Designing a minibinder against a DUF4440 domain-containing protein

The target is a DUF4440 domain-containing protein from Gammaproteobacteria.

Target sequence: MKQTKAVVLALVAAAFASAPASADDRQSLVQIITAIEAGWESGDGSPFLNHFLDFPGARYIESGGQNEGLDDLVTHHVEPEKDALEYLKLDISKIETHIEGDFAWAITDVRVQAKIRDGGREIDRAGYGTWLFRRLDGQWKVIHTHSSSRAPRKSNPDHTHKH

Starting binder sequence: MSEEEFNKVFEEFLKKLREKVKEKGGKVSREELAELIEETYKEVSKGTGVKSLFFYIYPDGKGVALVLFDENGDFVIYKFRL

Predicted starting complex, target first:
């Protein structure tokens, strides 16, 4: 009787298809941030499990709230939002990366748009995210996130603004 | 590369990718979609400034988050559905 490993290959094929041999550390950080944000939008915890370093004392902070540990983040924040929200859209307009040896950080400009299923209320907020990374065994892992947001500044998107 | 240059590559990529999915009957597995994305990328990136890509296929098998990189490390993120 032959055994197959098709399930593992499907997940691996998606990852390998995206990473040419010439990818650098900056590209790795961008790829991680993109996967996490897309997973969050879909209520998919798997990119978090793949890219976060889970360790005792890990904390993830958002505008006065927090999650303690990776399981808490995934099961009590990310996954439940699929049932609570009609949609979640996380738009990153800028990723600024800084790499120092096996440590790195990134600053993101983020727009959050969502609609609550029960009241039909819409959420539209703009803010910034800070991501901290360590490289362990040749792989970058997220070790901390901190974000804040507030109501976006009103603007006319067809016109320039003076400051 | 400028954002406009990236967008031109992406528009051609998306057009060709949709054609390939339609040729497969409009419904493909996530593994098949990953293969079509890579095939399409190789076809449309020739002769452009785009040097690598990353993608994530959403769990529904229809949404995709895609990043195109140039040789300088500049990039643009695209999110689309098939």
């Amino acid at each position: 009787m032959k055994q197959t490993k098709a399930v593992v290959l499907a997940l691996v094929a998606a990852a390998f298809a995206s990473a040419p041999a010439s990818a650098d550390d900056r590209q790795s950080l961008v790829q991680i941030i993109t996967a996490i944000e897309a997973g969050w939008e879909s209520g998919d915890g798997s990119p978090f499990l793949n890219h976060f370093l889970d360790f005792p004392g890990a904390r993830y902070i958002e505008s006065g709230g927090q999650n303690e540990g990776l399981d808490d983040l995934v099961t009590h924040h990310v996954e439940p939002e699929k049932d609570a929200l009609e949609y979640l859209k996380l738009d990153i307009s800028k990723i600024e990366t800084h790499i120092e040896g096996d440590f790195a950080w990134a600053i993101t400009d983020v727009r959050v748009q969502a609609k609550i299923r029960d009241g039909g209320r819409e959420i539209d907020r703009a803010g910034y995210g800070t991501w901290l990374f360590r490289r362990l065994d040749g792989q970058w892992k997220v070790i901390h996130t901190h974000s804040s947001s507030r109501a976006p500044r009103k603007s006319n998107p067809d016109h320039t603004h003076k400051h | 590369m400028s954002e406009e240059e990236f967008n031109k590559v992406f528009e051609e990529f998306l057009k060709k990718l949709r054609e390939k999915v339609k040729e497969k009957g409009g419904k493909v597995s996530r593994e098949e979609l990953a293969e079509l994305i890579e095939e399409t990328y190789k076809e449309v990136s020739k002769g452009t400034g785009v040097k690598s890509l990353f993608f994530y296929i959403y769990p529904d098998g229809k949404g995709v988050a895609l990043v195109l990189f140039d040789e300088n490390g500049d990039f643009v993120i695209y999110k689309f559905r098939l």

All structures and changes in binding described here are computed predictions, not experimental observations.

The binder's F75, on its third strand, rests against the target's V30 and I95. What happens when F75Y adds a hydroxyl to this ring? Predicted affinity rises, and the mutant becomes the working design. Y75 still lies against V30 and now hydrogen bonds to the backbone of I95, probably adding a polar anchor while keeping much of the ring's fit.

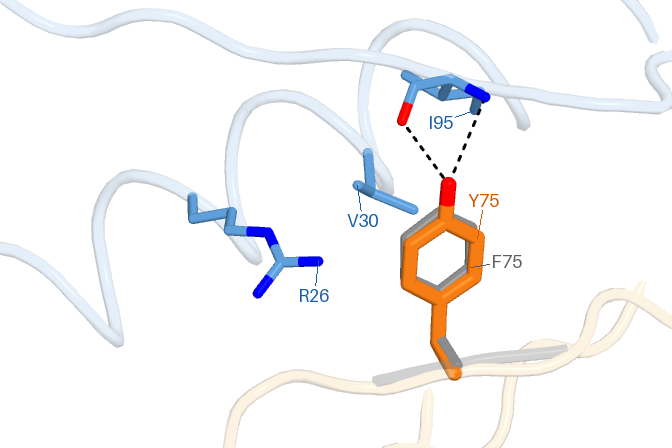
F75Y near the target's R26, V30 and I95, with the old side chain in gray, the new one in orange and target residues in blue. The close-ups each come from a single predicted structure, whose polar contacts are dashed; only those that persist from model to model count as bonds in the text.

On the binder's first strand, Y56 contacts the target's A38, G39 and P47 and hydrogen bonds to D44. How does Y56F, which removes its hydroxyl, compare? It underperforms in silico by a wide margin and is set aside. F56 keeps A38 and P47 but loses G39 and the bond to D44, which suggests that the polar tip matters here.

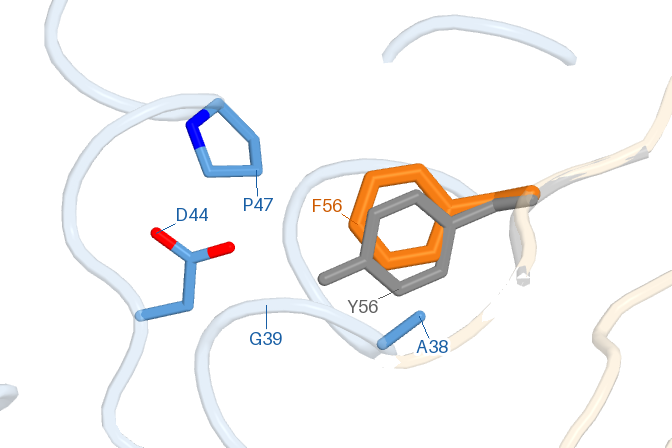
Y56F with the target's A38, G39, D44 and P47, the old binder laid onto the new pose.

The binder's A65, on the second strand, only grazes the target's T34 and A38. What does A65P do? It is expected to reduce affinity sharply, so alanine stays. The pose shifts, P65 merely brushes A38, and the binder loses contacts with G39 and D44, although its K79 gains a salt bridge to D91. Proline lacks a backbone NH and may distort the strand.

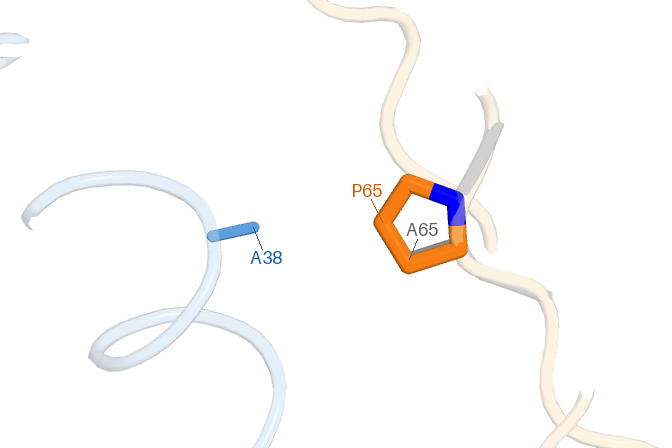
A65P beside the target's A38, the old binder laid onto the new pose.

Along the binder's third strand, G73 hydrogen bonds through its backbone to the target's R26, I77 lightly touches T34 and I95, and K79 pairs with E41 and bonds to the backbone of L90. How does G73A/I77K/K79R fare? It outperforms the working design in silico, and all three substitutions are carried forward.

A73 nestles against the target's A23, R26 and Q27. K77 forms a salt bridge with E37 and bonds to the backbone of I92, while R79 keeps the lysine's partners and also reaches E37. Positive charge plausibly suits this acidic patch, but the gain cannot be assigned to any one substitution.

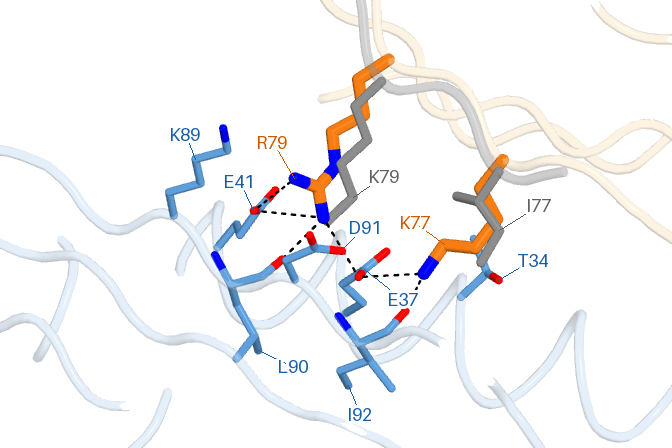
I77K and K79R with the target's T34, E37, E41, K89, L90, D91 and I92.

The binder's V67, on the second strand, sits against the target's T34. What comes of the longer, polar side chain in V67Q? Predicted affinity falls steeply, and valine is retained. The mutant cannot be placed reliably on the target, so its contacts offer no explanation. A compact, nonpolar residue may simply fit this spot better.

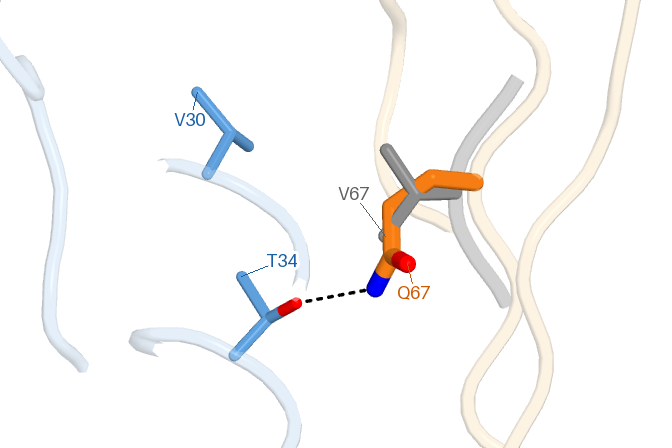
V67Q near the target's V30 and T34.

Further along that strand, the binder's F69 covers the target's Q27, V30 and Q31. What if F69L trades the ring for a smaller hydrophobic group? This is expected to reduce affinity greatly and is not kept. L69 touches the same residues, and elsewhere the binder's A73 loses A23 while some new contacts appear. That does little to explain so large a drop, though a flat ring may cover the helix more fully.

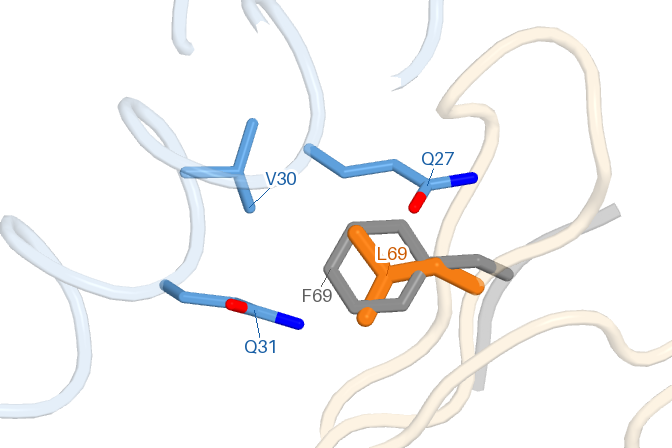
F69L against the target's Q27, V30 and Q31.

On the binder's first strand, F54 lies across the target's Q31, T34 and A35. How does the flexible side chain of F54M perform? Predicted affinity falls, so phenylalanine remains. M54 has the same neighbors, but the binder's Y75 loses its hold on I95. The rigid ring may help seat the sheet as a whole.

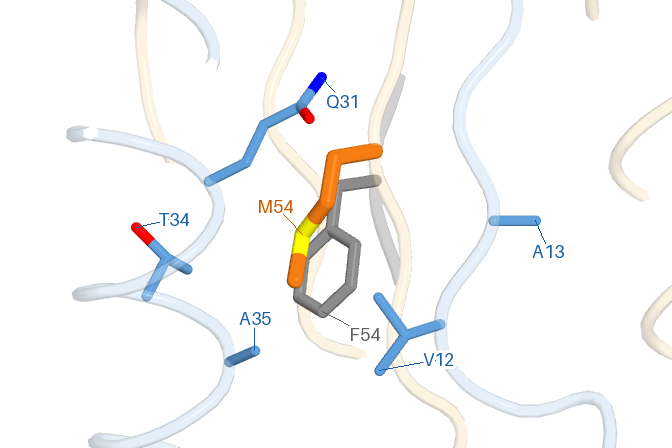
F54M with the target's Q31, T34 and A35, along with V12 and A13.

Back at the binder's V67, which contacts the target's T34, what does the positive charge of V67R bring? The mutant underperforms badly in silico and is dropped. As with glutamine, no trustworthy pose emerges. Both results fit the idea that this position has little tolerance for long, polar side chains.

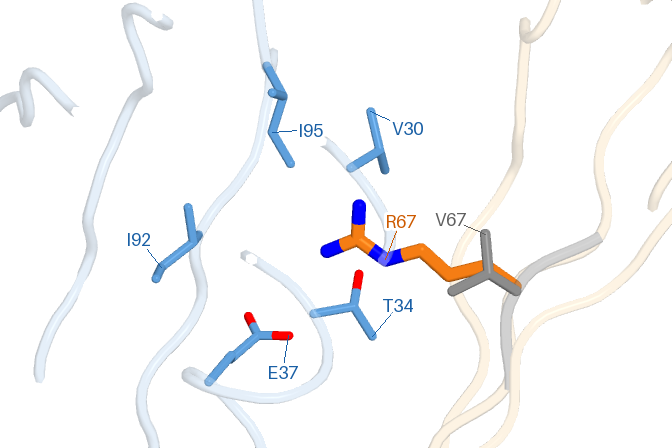
V67R amid the target's V30, T34, E37, I92 and I95.

In the working design, Y56 touches the target's A38 and bonds to D44, F69 covers Q27, V30 and Q31, and the loop residue E71 skims P20 and A23. What is the effect of Y56D/F69V/E71V? Predicted affinity drops sharply, and none of the substitutions is kept. The binding geometry is too uncertain to interpret. Losing two rings and placing an acid near the target's D44 are plausible causes, but they cannot be separated.

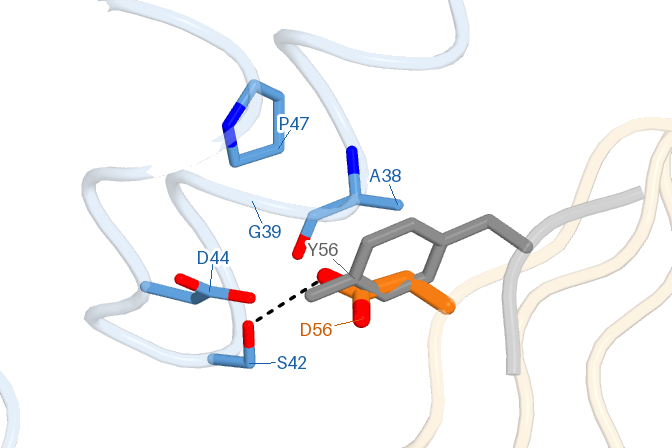
Y56D near the target's A38, G39, S42, D44 and P47.

The binder's R79 forms salt bridges with the target's E37 and E41 and bonds to the backbone of L90. Where does R79H leave the design? It is expected to reduce affinity substantially, so arginine stays. H79 makes only faint contact with the glutamates. Shorter and mostly uncharged at neutral pH, histidine probably lacks both the reach and the charge for this site.

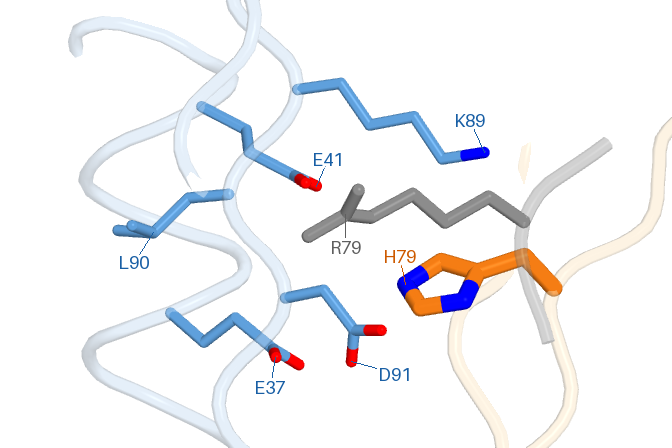
R79H with the target's E37, E41, K89, L90 and D91.

The binder's A65 now just brushes the target's A38. What happens with A65R? Predicted affinity rises strongly, and this mutant becomes the working design. R65 lies against A38 and forms salt bridges with E37 and D91. The binder's R79 gives up its bridge to E37 and comes close to the target's like-charged K89, apparently a tolerable cost. Arginine seems to reach acidic partners that neither alanine nor proline could engage.

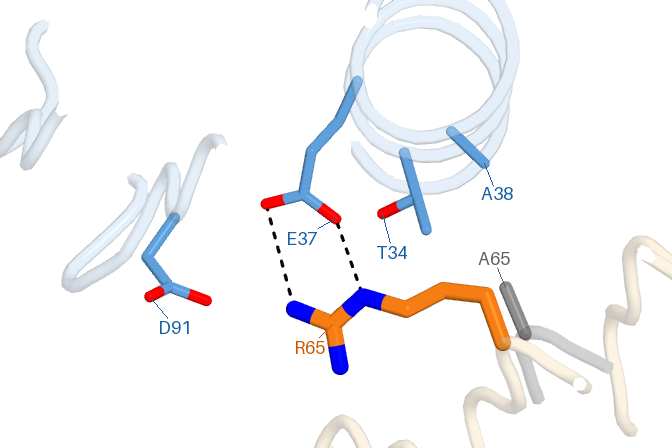
A65R with the target's T34, E37, A38 and D91.

Nearby, the binder's K77 touches the target's T34, pairs with E37 and bonds to the backbone of I92. How does the neutral amide of K77N compare? It underperforms in silico, and lysine is retained. N77 hydrogen bonds to E37 but loses the salt bridge and the contacts with T34 and I92. The binder's R65 picks up E41 and L90, which does not seem to make up for the lysine's length and charge.

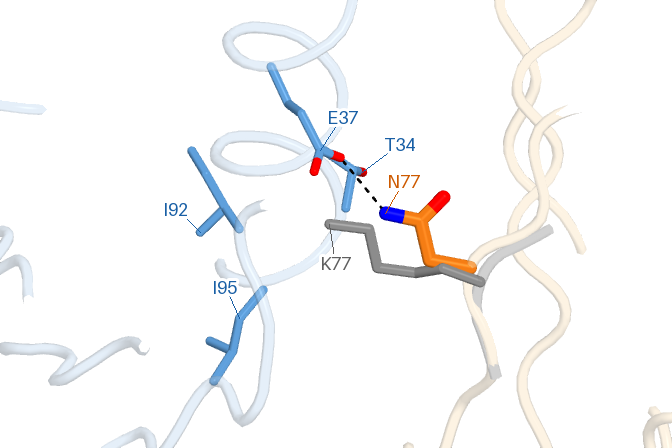
K77N near the target's T34, E37, I92 and I95.

The binder's R65 pairs with the target's E37 and D91, F69 covers Q27, V30 and Q31, and R79 now pairs with E41 and D91 beside K89 and L90. What follows from R65N/F69L/R79E? The combination is expected to reduce affinity severely and is discarded. It yields no dependable pose. Removing one positive charge and reversing another probably works against the acidic patch, but F69L was already costly alone, so the charges cannot take all the blame.

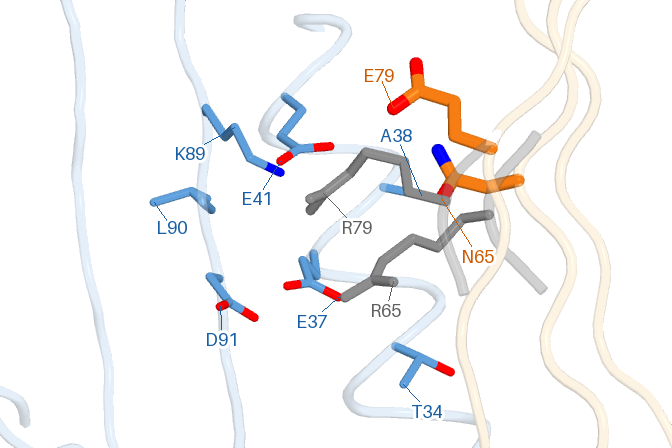
R65N and R79E with the target's T34, E37, A38, E41, K89, L90 and D91.

With the binder's R65 and F69 placed as before, and Y75 contacting the target's V30 and I95, how does R65T/F69M/Y75S do? Predicted affinity falls a long way, and the working design stands. The pose moves. M69 keeps the ring's neighbors, but T65 only grazes T34, and S75 makes slight contact with V30, K162 and H163. The lost salt bridges and rings may all contribute, in unknown shares.

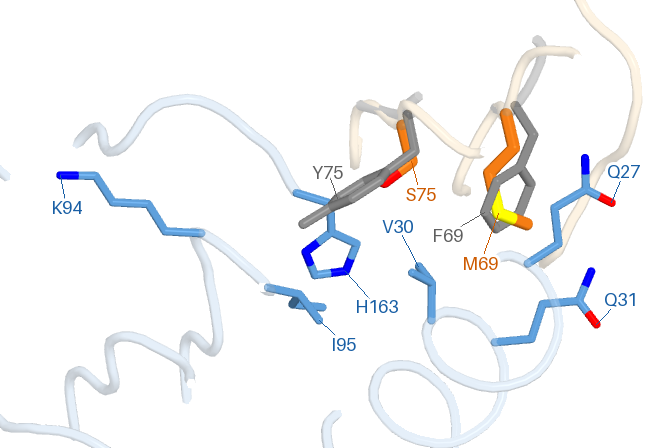
F69M and Y75S with the target's Q27, V30, Q31, K94, I95 and H163.

The binder's R79 pairs with the target's E41 and D91, bonds to the backbone of L90 and sits against K89. What does R79H do now that R65 is present? It again underperforms heavily in silico and is not adopted. The pose shifts, and H79 is left brushing E41. Although R65 gains a salt bridge to E41, it appears unable to replace a long, basic side chain at position 79.

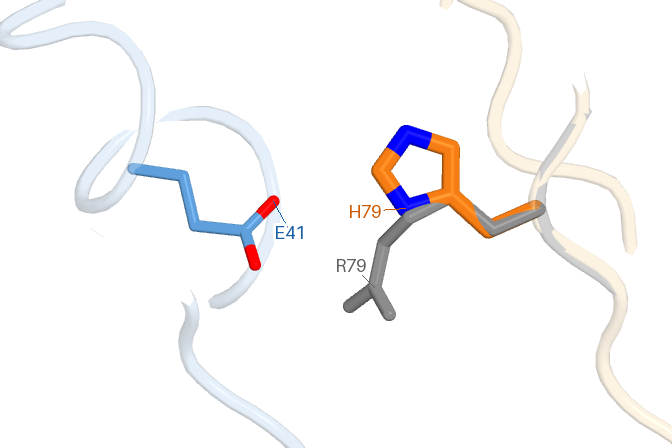
R79H beside the target's E41, the old binder laid onto the new pose.

The best design overall carries A65R/G73A/Y75-bearing changes across the second and third strands: in full, A65R/G73A/F75Y/I77K/K79R. Its interface is modelled with confidence, and its predicted affinity is far above that of the starting binder.

Final binder sequence: MSEEEFNKVFEEFLKKLREKVKEKGGKVSREELAELIEETYKEVSKGTGVKSLFFYIYPDGKGVRLVLFDENADYVKYRFRL

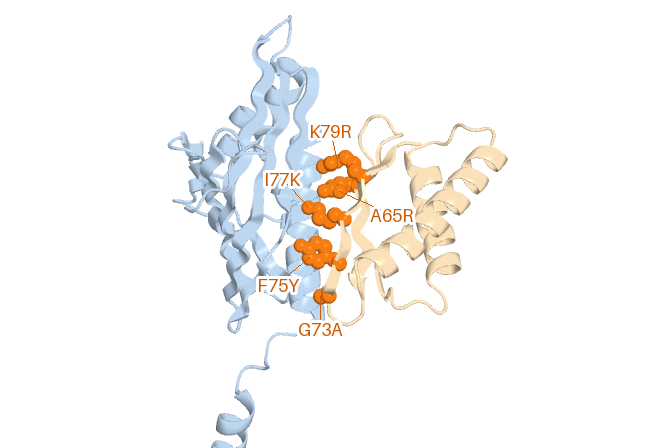
The final complex, with the target in pale blue, the binder in pale orange and the side chains that differ from the start as orange spheres.

For this target, the predictions favor a binder that covers the helix from Q27 to A38 with aromatic rings at binder positions 54 and 69 and a compact valine at 67. They favor tyrosines at 56 and 75, whose hydroxyls can reach the target's D44 and the backbone of I95. Long, basic side chains at binder positions 65, 77 and 79 suit the target's E37, E41 and D91, with the latter two positions also bonding to the backbone of I92 and L90. Alanine at binder position 73 fits near the target's R26, though it was never tested alone. The predictions argue against replacing the binder's rings with aliphatic side chains, removing the hydroxyl at 56, putting proline at 65 or long polar residues at 67, and shortening or neutralizing the basic residues that face the acidic patch.